The target was a winged helix-turn-helix transcriptional regulator from an unclassified Streptomyces, possibly one domain of it.

Target sequence: MTIAKDGPRLRSVQVADELRKELDAGKYVPGKKMPSIKDLAERFDVAEETVKKGLATLREERRIFSVPNRGHFVVDPDSEAGEATAGREDVLELISALRSEVRELNTRVAQLEERIDSGDA

Starting nanobody (both chains numbered sequentially): QVQLQESGGGLVQAGGSLRLSCAASGSSGIIILSGWYRQAPGKEREFVAAILSDGSTSYADSVKGRFTISRDNAKNTVYLQMNSLKPEDTAVYYCAVRDDSQPYRYYWGQGTQVTVSS

Predicted starting complex, target first:
């Protein structure tokens, strides 16, 4: 997408508007990292400071959040305080592990019940 | 509250085609975005395609011209037609929807495996 350098709107506002459009269209995965400031500056053909200002607008709108030394991330509404969507994958792994443990426990309970029912003393 | 059922994945030769389906149920609101995302082993989940309630579509650059997203509102079902498949399209494909009842919340499916052999 192209940023108009001589248009009536500030270039930083145009950057924010384009990124908001892409966020609304689902182009960025909730909880995952946004493209770097350098990559966005190259993509939009603008200074990095212009990108920083555009990202600041999106942070104020709570569409993205910043993690020191790691960059900007897409807000996930299912995650308070900006926890990443990696928590969803971790939850699925935990559920799988819990299912395995429950399955094992059920087997052990069934074995114990069999011993009680059979009268093994 | 929204439940998604994906289908249509499988194994296919490079150059082949697959059609993924995602049926949505349990929505109390209007579905405003339906999309497909994918995650290859060792990679982060990435955007593939989306269709908005106004009918507008968007695609990742890597799939433009090969993949087509469409929707059947009567069935609350979104489709991803995948043509000219490449080994790099191999991934688990996830359906996602967003309805108007919650701001920006996504509901995700369980995923369906697509494997493209060379």
């Amino acid at each position: 997408m192209t940023i108009a350098k001589d248009g009536p709107r500030l270039r930083s506002v145009q950057v924010a508007d384009e990124l908001r459009k892409e966020l609304d269209a689902g182009k960025y995965v909730p909880g995952k990292k946004m493209p770097s400031i350098k990559d966005l500056a190259e993509r939009f053909d603008v200074a990095e400071e212009t990108v920083k200002k555009g990202l600041a607008t999106l942070r104020e709108e709570r569409r993205i959040f910043s993690v020191p030394n790691r960059g900007h991330f897409v807000v996930d509404p299912d995650s308070e305080a900006g926890e990443a969507t990696a928590g969803r994958e971790d939850v699925l792994e935990l559920i799988s592990a819990l299912r395995s443990e429950v399955r094992e426990l059920n087997t052990r309970v069934a074995q114990l019940e069999e011993r009680i029912d059979s009268g093994d003393a | 509250q929204v439940q998604l059922q994906e289908s249509g994945g499988g194994l296919v030769q490079a150059g082949g085609s697959l059609r993924l389906s995602c049926a949505a149920s349990g929505s109390s609101g209007i579905i405003i975005l339906s999309g497909w995302y994918r995650q290859a082993p060792g990679k982060e989940r990435e955007f593939v395609a989306a269709i908005l309630s106004d009918g507008s579509t968007s695609y990742a650059d890597s799939v433009k011209g090969r993949f087509t997203i469409s929707r059947d509102n009567a069935k609350n079902t979104v489709y991803l037609q995948m043509n000219s498949l490449k080994p790099e399209d191999t991934a688990v494909y996830y359906c996602a929807v967003r309805d108007d009842s919650q701001p920006y919340r996504y509901y995700w499916g369980q995923g369906t495996q697509v494997t493209v052999s060379s």

All structures were models, and every verdict on binding was a prediction drawn from them, not a measurement.

## Design 1: S58W and R105Y

S58, in the nanobody's CDR2, only grazed target A25 and K27, while R105, in CDR3, formed a salt bridge with target D78. Together, S58W and R105Y were predicted to diminish binding sharply. No reliable docked arrangement emerged. Losing the charge pair was a plausible cause, but the two changes could not be separated.

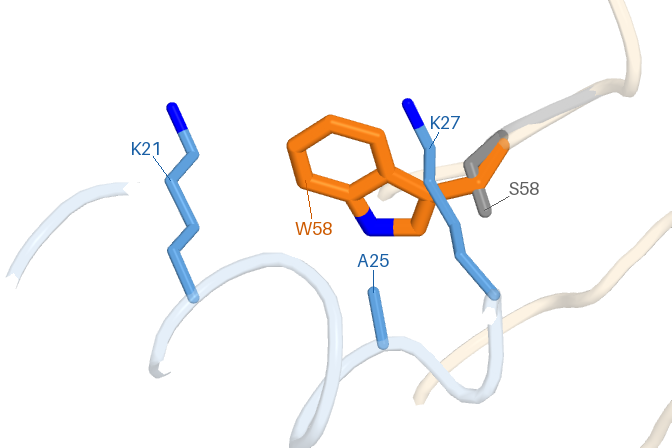
S58W laid onto the starting pose, with the old side chain gray, the new one orange and target K21, A25 and K27 blue. These views use one predicted model apiece and draw its polar contacts as dashes; the discussion ignores those that don't recur across predictions.

## Design 2: S58Y

S58Y, made alone, put an aromatic ring in place of the serine that brushed target A25 and K27. The calculation disfavored it. The tyrosine rested against both residues, but the pose shifted, suggesting that the added contact came at a cost to the overall fit.

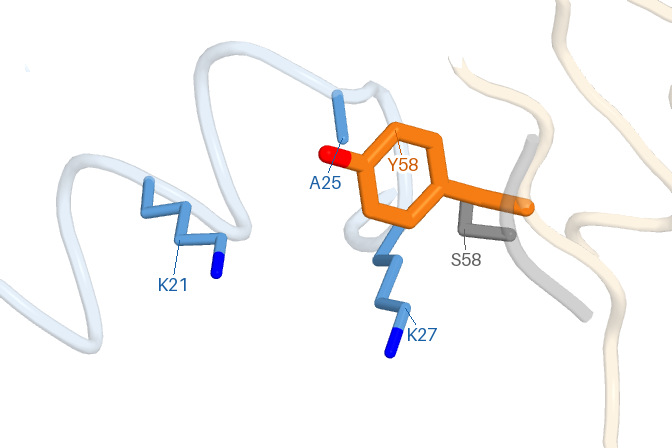
S58Y beside target K21, A25 and K27.

## Design 3: Y106F

Y106, in CDR3, lay against target P30, and Y106F removed its hydroxyl. Predicted binding was essentially unchanged, and the starting nanobody remained the current lead. Phenylalanine still met P30, although framework W108 no longer did. The hydroxyl appeared dispensable.

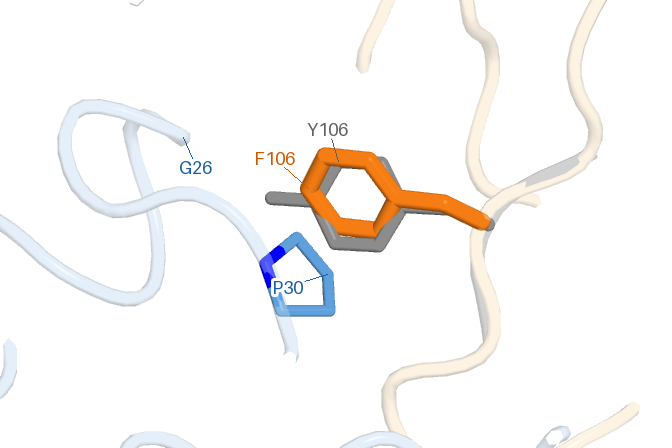
Y106F near target G26 and P30, with the old binder laid onto the new pose.

## Design 4: S53G and S58D

Both changes fell in CDR2, where S53 had no steady target contact and S58 skimmed target A25 and K27. S53G with S58D was predicted to destabilize the complex. D58 gained a salt bridge with K27, but the pose moved. Either that pairing or the flexibility of glycine might have disturbed the fit.

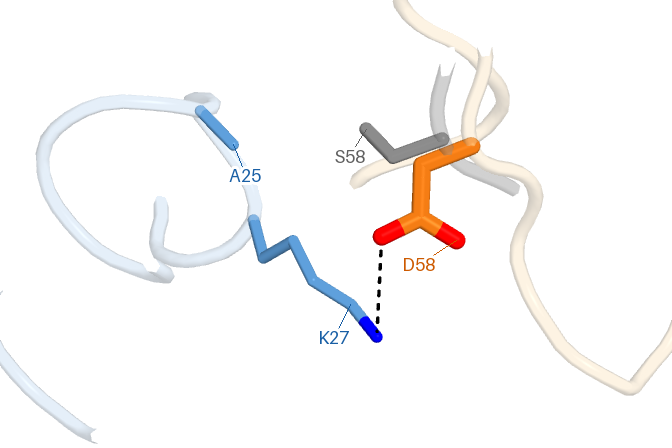
S58D beside target A25 and K27.

## Design 5: S58Y and Y106N

S58Y, at the serine near target A25 and K27, was combined with Y106N, at the ring against target P30. The pair was predicted to boost binding and became the current lead.

Y58 contacted target K21 and A25, and N106 kept the contact with P30, which nanobody W108 lost. Nanobody R98 moved its hydrogen bond from the backbone of target D24 to that of L23. Since S58Y alone had been disfavored, Y106N made the difference in this background, perhaps by letting CDR3 settle differently.

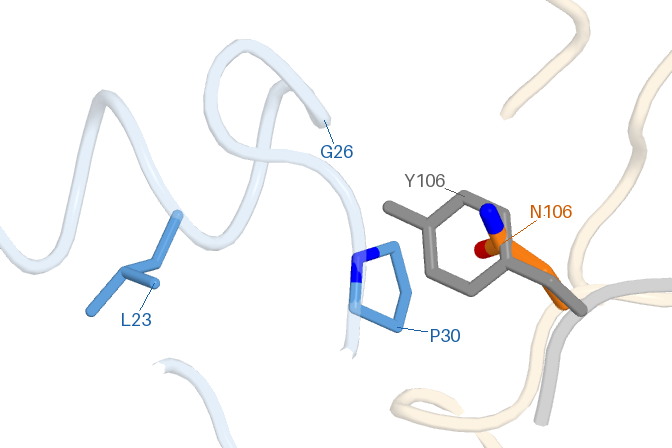
Y106N with target L23, G26 and P30.

## Design 6: T57I

T57, in CDR2, made no lasting contact with the target. T57I was favored by the calculation and joined the current lead. Isoleucine made no steady contact either, but nanobody L52 now leaned on target A25. The benefit was probably indirect, through the positioning of the loop.

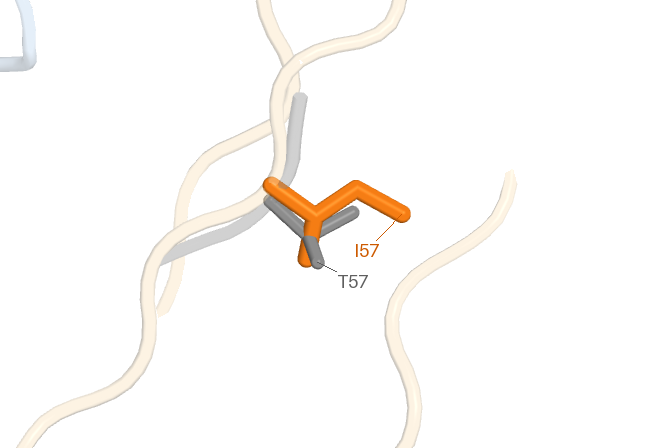
T57I, with no target residue close enough to be drawn.

## Design 7: N106D

N106D exchanged the amide touching target P30 for a carboxylate of similar size. A large loss of binding was predicted, and the nanobody could not be placed with confidence. Tyrosine, phenylalanine and asparagine had all been accommodated here, so the likely problem was a negative charge beside the nonpolar proline ring.

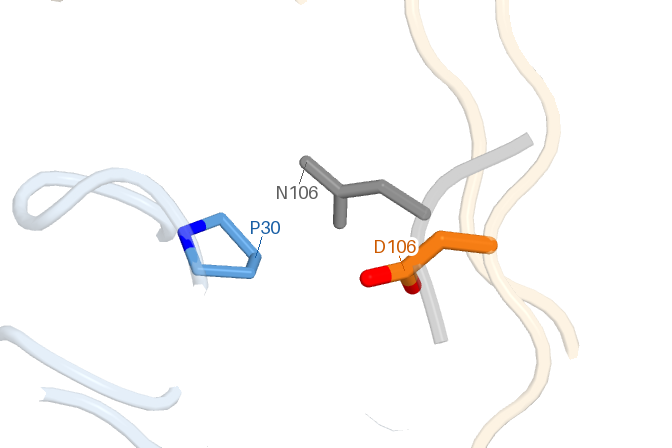
N106D laid onto the earlier pose, beside target P30.

## Design 8: A50Q and R98E

A50, in CDR2, touched target A25 only lightly. R98, in CDR3, hydrogen-bonded to the backbone of target L23, close to the like charge of target R63. The calculation strongly disfavored A50Q with R98E and gave no dependable pose. Glutamate might have complemented R63, but it could not donate arginine's hydrogen bond. Crowding by glutamine was another possible cause.

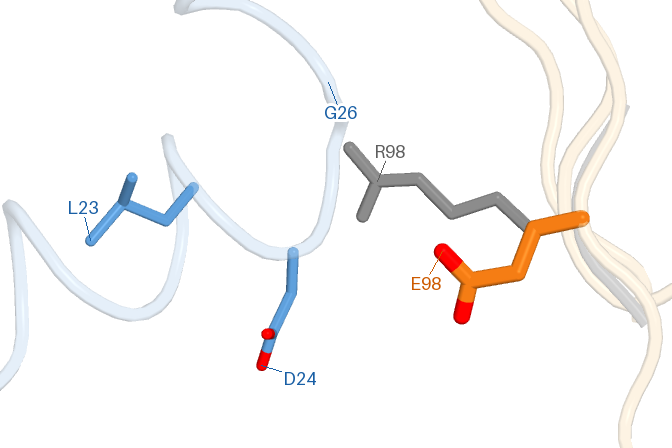
R98E laid onto the earlier pose, near target L23, D24 and G26.

## Design 9: L33F

L33F enlarged the CDR1 leucine that sat against target A25. It was predicted to destabilize the complex severely. The ring reached both A25 and G26, while nanobody L52 lost its contact with A25. The bulkier side chain seemed to disrupt the close fit around this small residue.

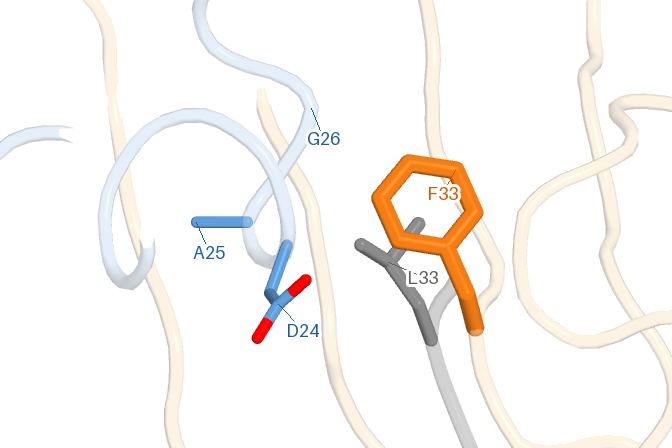
L33F with target D24, A25 and G26.

## Design 10: R98K

R98K kept the positive charge of the arginine bonded to the backbone of target L23. Binding was predicted to diminish greatly, and the docking became uncertain. Charge alone was apparently insufficient: lysine is shorter and lacks the flat guanidinium group, with its several hydrogen-bond donors.

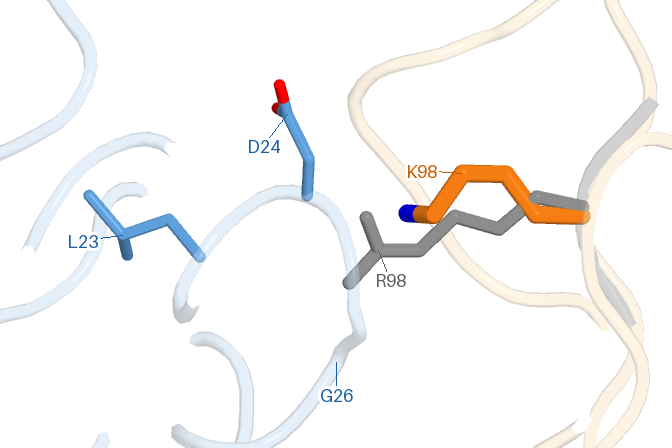
R98K laid onto the earlier pose, near target L23, D24 and G26.

## Design 11: Y104N

Y104, in CDR3, rested against target R63. Y104N was heavily disfavored by the calculation, which found no convincing pose. An aromatic ring offers arginine a broad face and can attract its positive charge, and a small amide probably could not substitute.

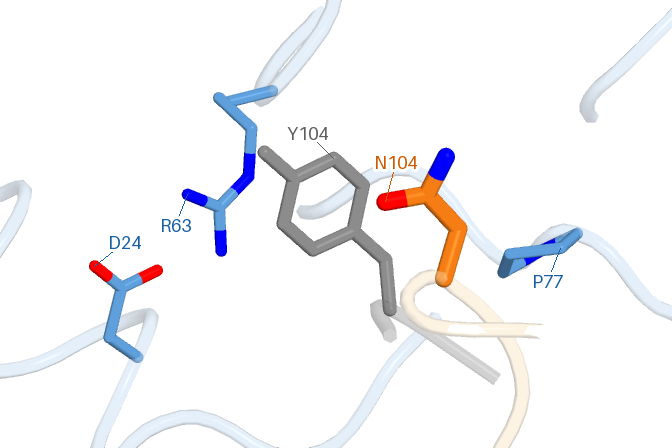
Y104N laid onto the earlier pose, near target D24, R63 and P77.

## Design 12: Y58N

Y58N shortened the CDR2 side chain that lay along target K21 and A25. The calculation was about neutral, so the current lead kept its tyrosine. Asparagine contacted target K27 instead, suggesting that a ring was not essential here.

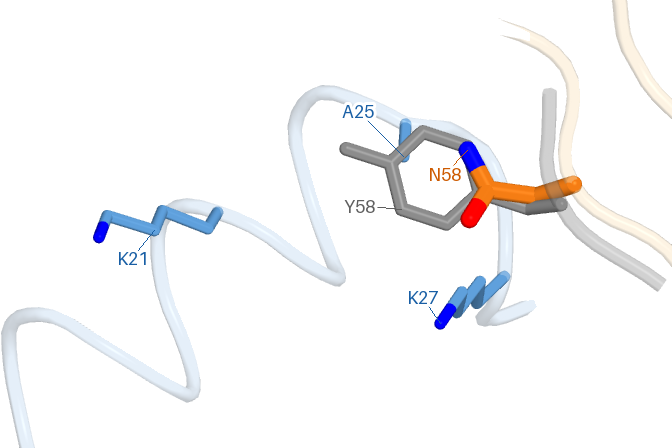
Y58N with target K21, A25 and K27.

## Design 13: Y104R and R105Y

Y104R and R105Y swapped two CDR3 neighbors. Y104 had contacted target R63, while R105 had lain against target P77 and D78 and formed a salt bridge with the latter. The swap was predicted to diminish binding drastically, and no trustworthy pose resulted. It would have brought a positive charge toward R63 and withdrawn one from D78, and either could have hurt.

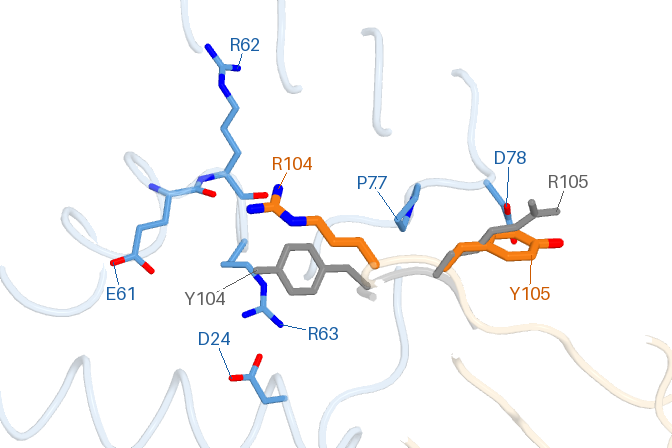
Y104R and R105Y laid onto the earlier pose, with target residues including R63, P77 and D78.

## Design 14: R105M

R105M put a long, uncharged side chain where arginine had touched target P77 and paired with D78. The complex was predicted to be greatly destabilized, with no well-defined docking. Methionine could imitate arginine's hydrocarbon stem but not its charge, pointing to the salt bridge as the likely requirement.

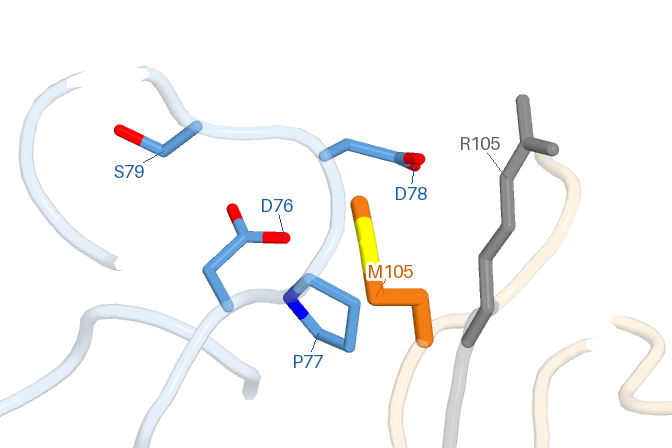
R105M laid onto the earlier pose, near target D76, P77, D78 and S79.

## Design 15: R105S

R105S replaced the same arginine, the partner of target P77 and D78, with a short polar residue. The calculation disfavored it by a wide margin. Serine formed a hydrogen bond with target D76, but this apparently could not make up for the lost salt bridge and packing.

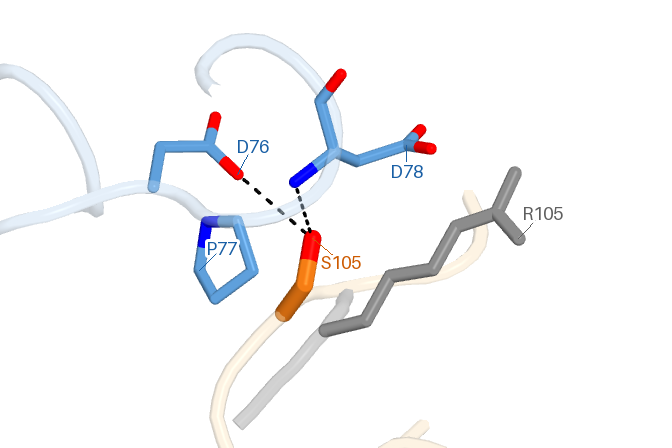
R105S with target D76, P77 and D78.

## Design 16: L33Q and Y58S

L33 contacted target A25, and Y58 contacted both K21 and A25. L33Q with Y58S was predicted to diminish binding steeply, leaving the pose unresolved. Because position 58 had tolerated a smaller residue, suspicion fell on the polar glutamine at a nonpolar contact, though L33Q was never tested alone.

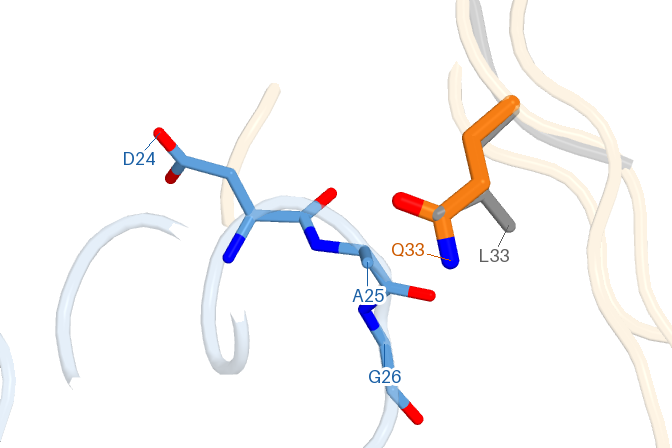
L33Q laid onto the earlier pose, near target D24, A25 and G26.

## Design 17: A50T

A50T added a hydroxyl and a methyl group to the CDR2 alanine that just reached target A25. It was predicted to stabilize the complex and was carried forward. Threonine hydrogen-bonded to the backbone of A25, probably because it offered a polar group at the right distance with little extra bulk.

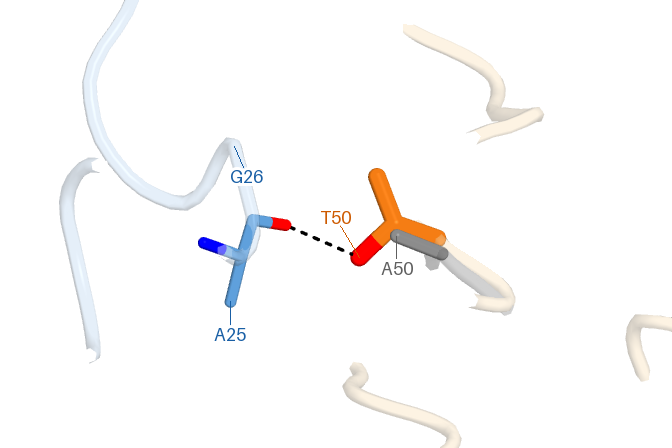
A50T with target A25 and G26.

## What the target wanted

The best design carried A50T, T57I, S58Y and Y106N. Its interface was modeled with confidence, and it was predicted to bind far better than the starting nanobody.

Final sequence: QVQLQESGGGLVQAGGSLRLSCAASGSSGIIILSGWYRQAPGKEREFVATILSDGSIYYADSVKGRFTISRDNAKNTVYLQMNSLKPEDTAVYYCAVRDDSQPYRNYWGQGTQVTVSS

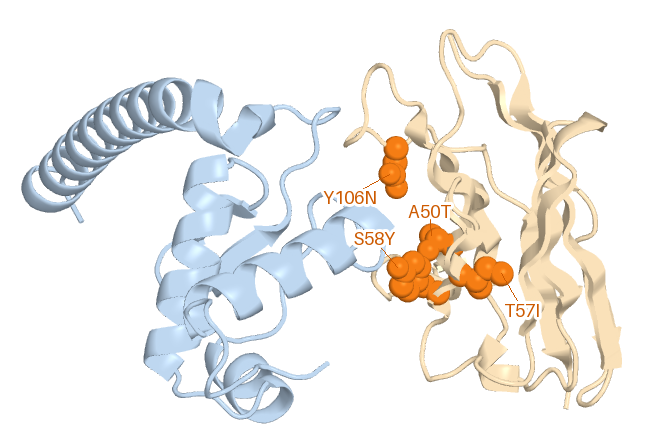
The final complex, with the target pale blue, the nanobody pale orange and side chains that differ from the start as orange spheres.

The predictions favored a close fit around the target's helix end and following loop, from L23 to P30. Nanobody L33 and L52 supplied aliphatic contacts to A25, while T50 and R98 hydrogen-bonded to the backbones of A25 and L23. Framework Y37 bonded to the backbone of target G26 and touched V29, and F47 covered G26 and K27, although neither framework residue was varied.

In CDR3, the calculation favored arginine at 98 despite nearby target R63, an aromatic ring at 104 against R63, and arginine at 105 to pair with target D78. Position 106, beside target P30, suited an uncharged residue, with asparagine favored alongside Y58. In CDR2, isoleucine was preferred at 57 without steady target contact, and position 58 accepted tyrosine or asparagine once N106 and I57 were present.

The predictions argued against a bulky ring at 33, a negative charge at 106, and replacing R98, Y104 or R105, even with lysine at 98. They also argued against judging a change by its new contacts alone, since several designs gained one and were still disfavored.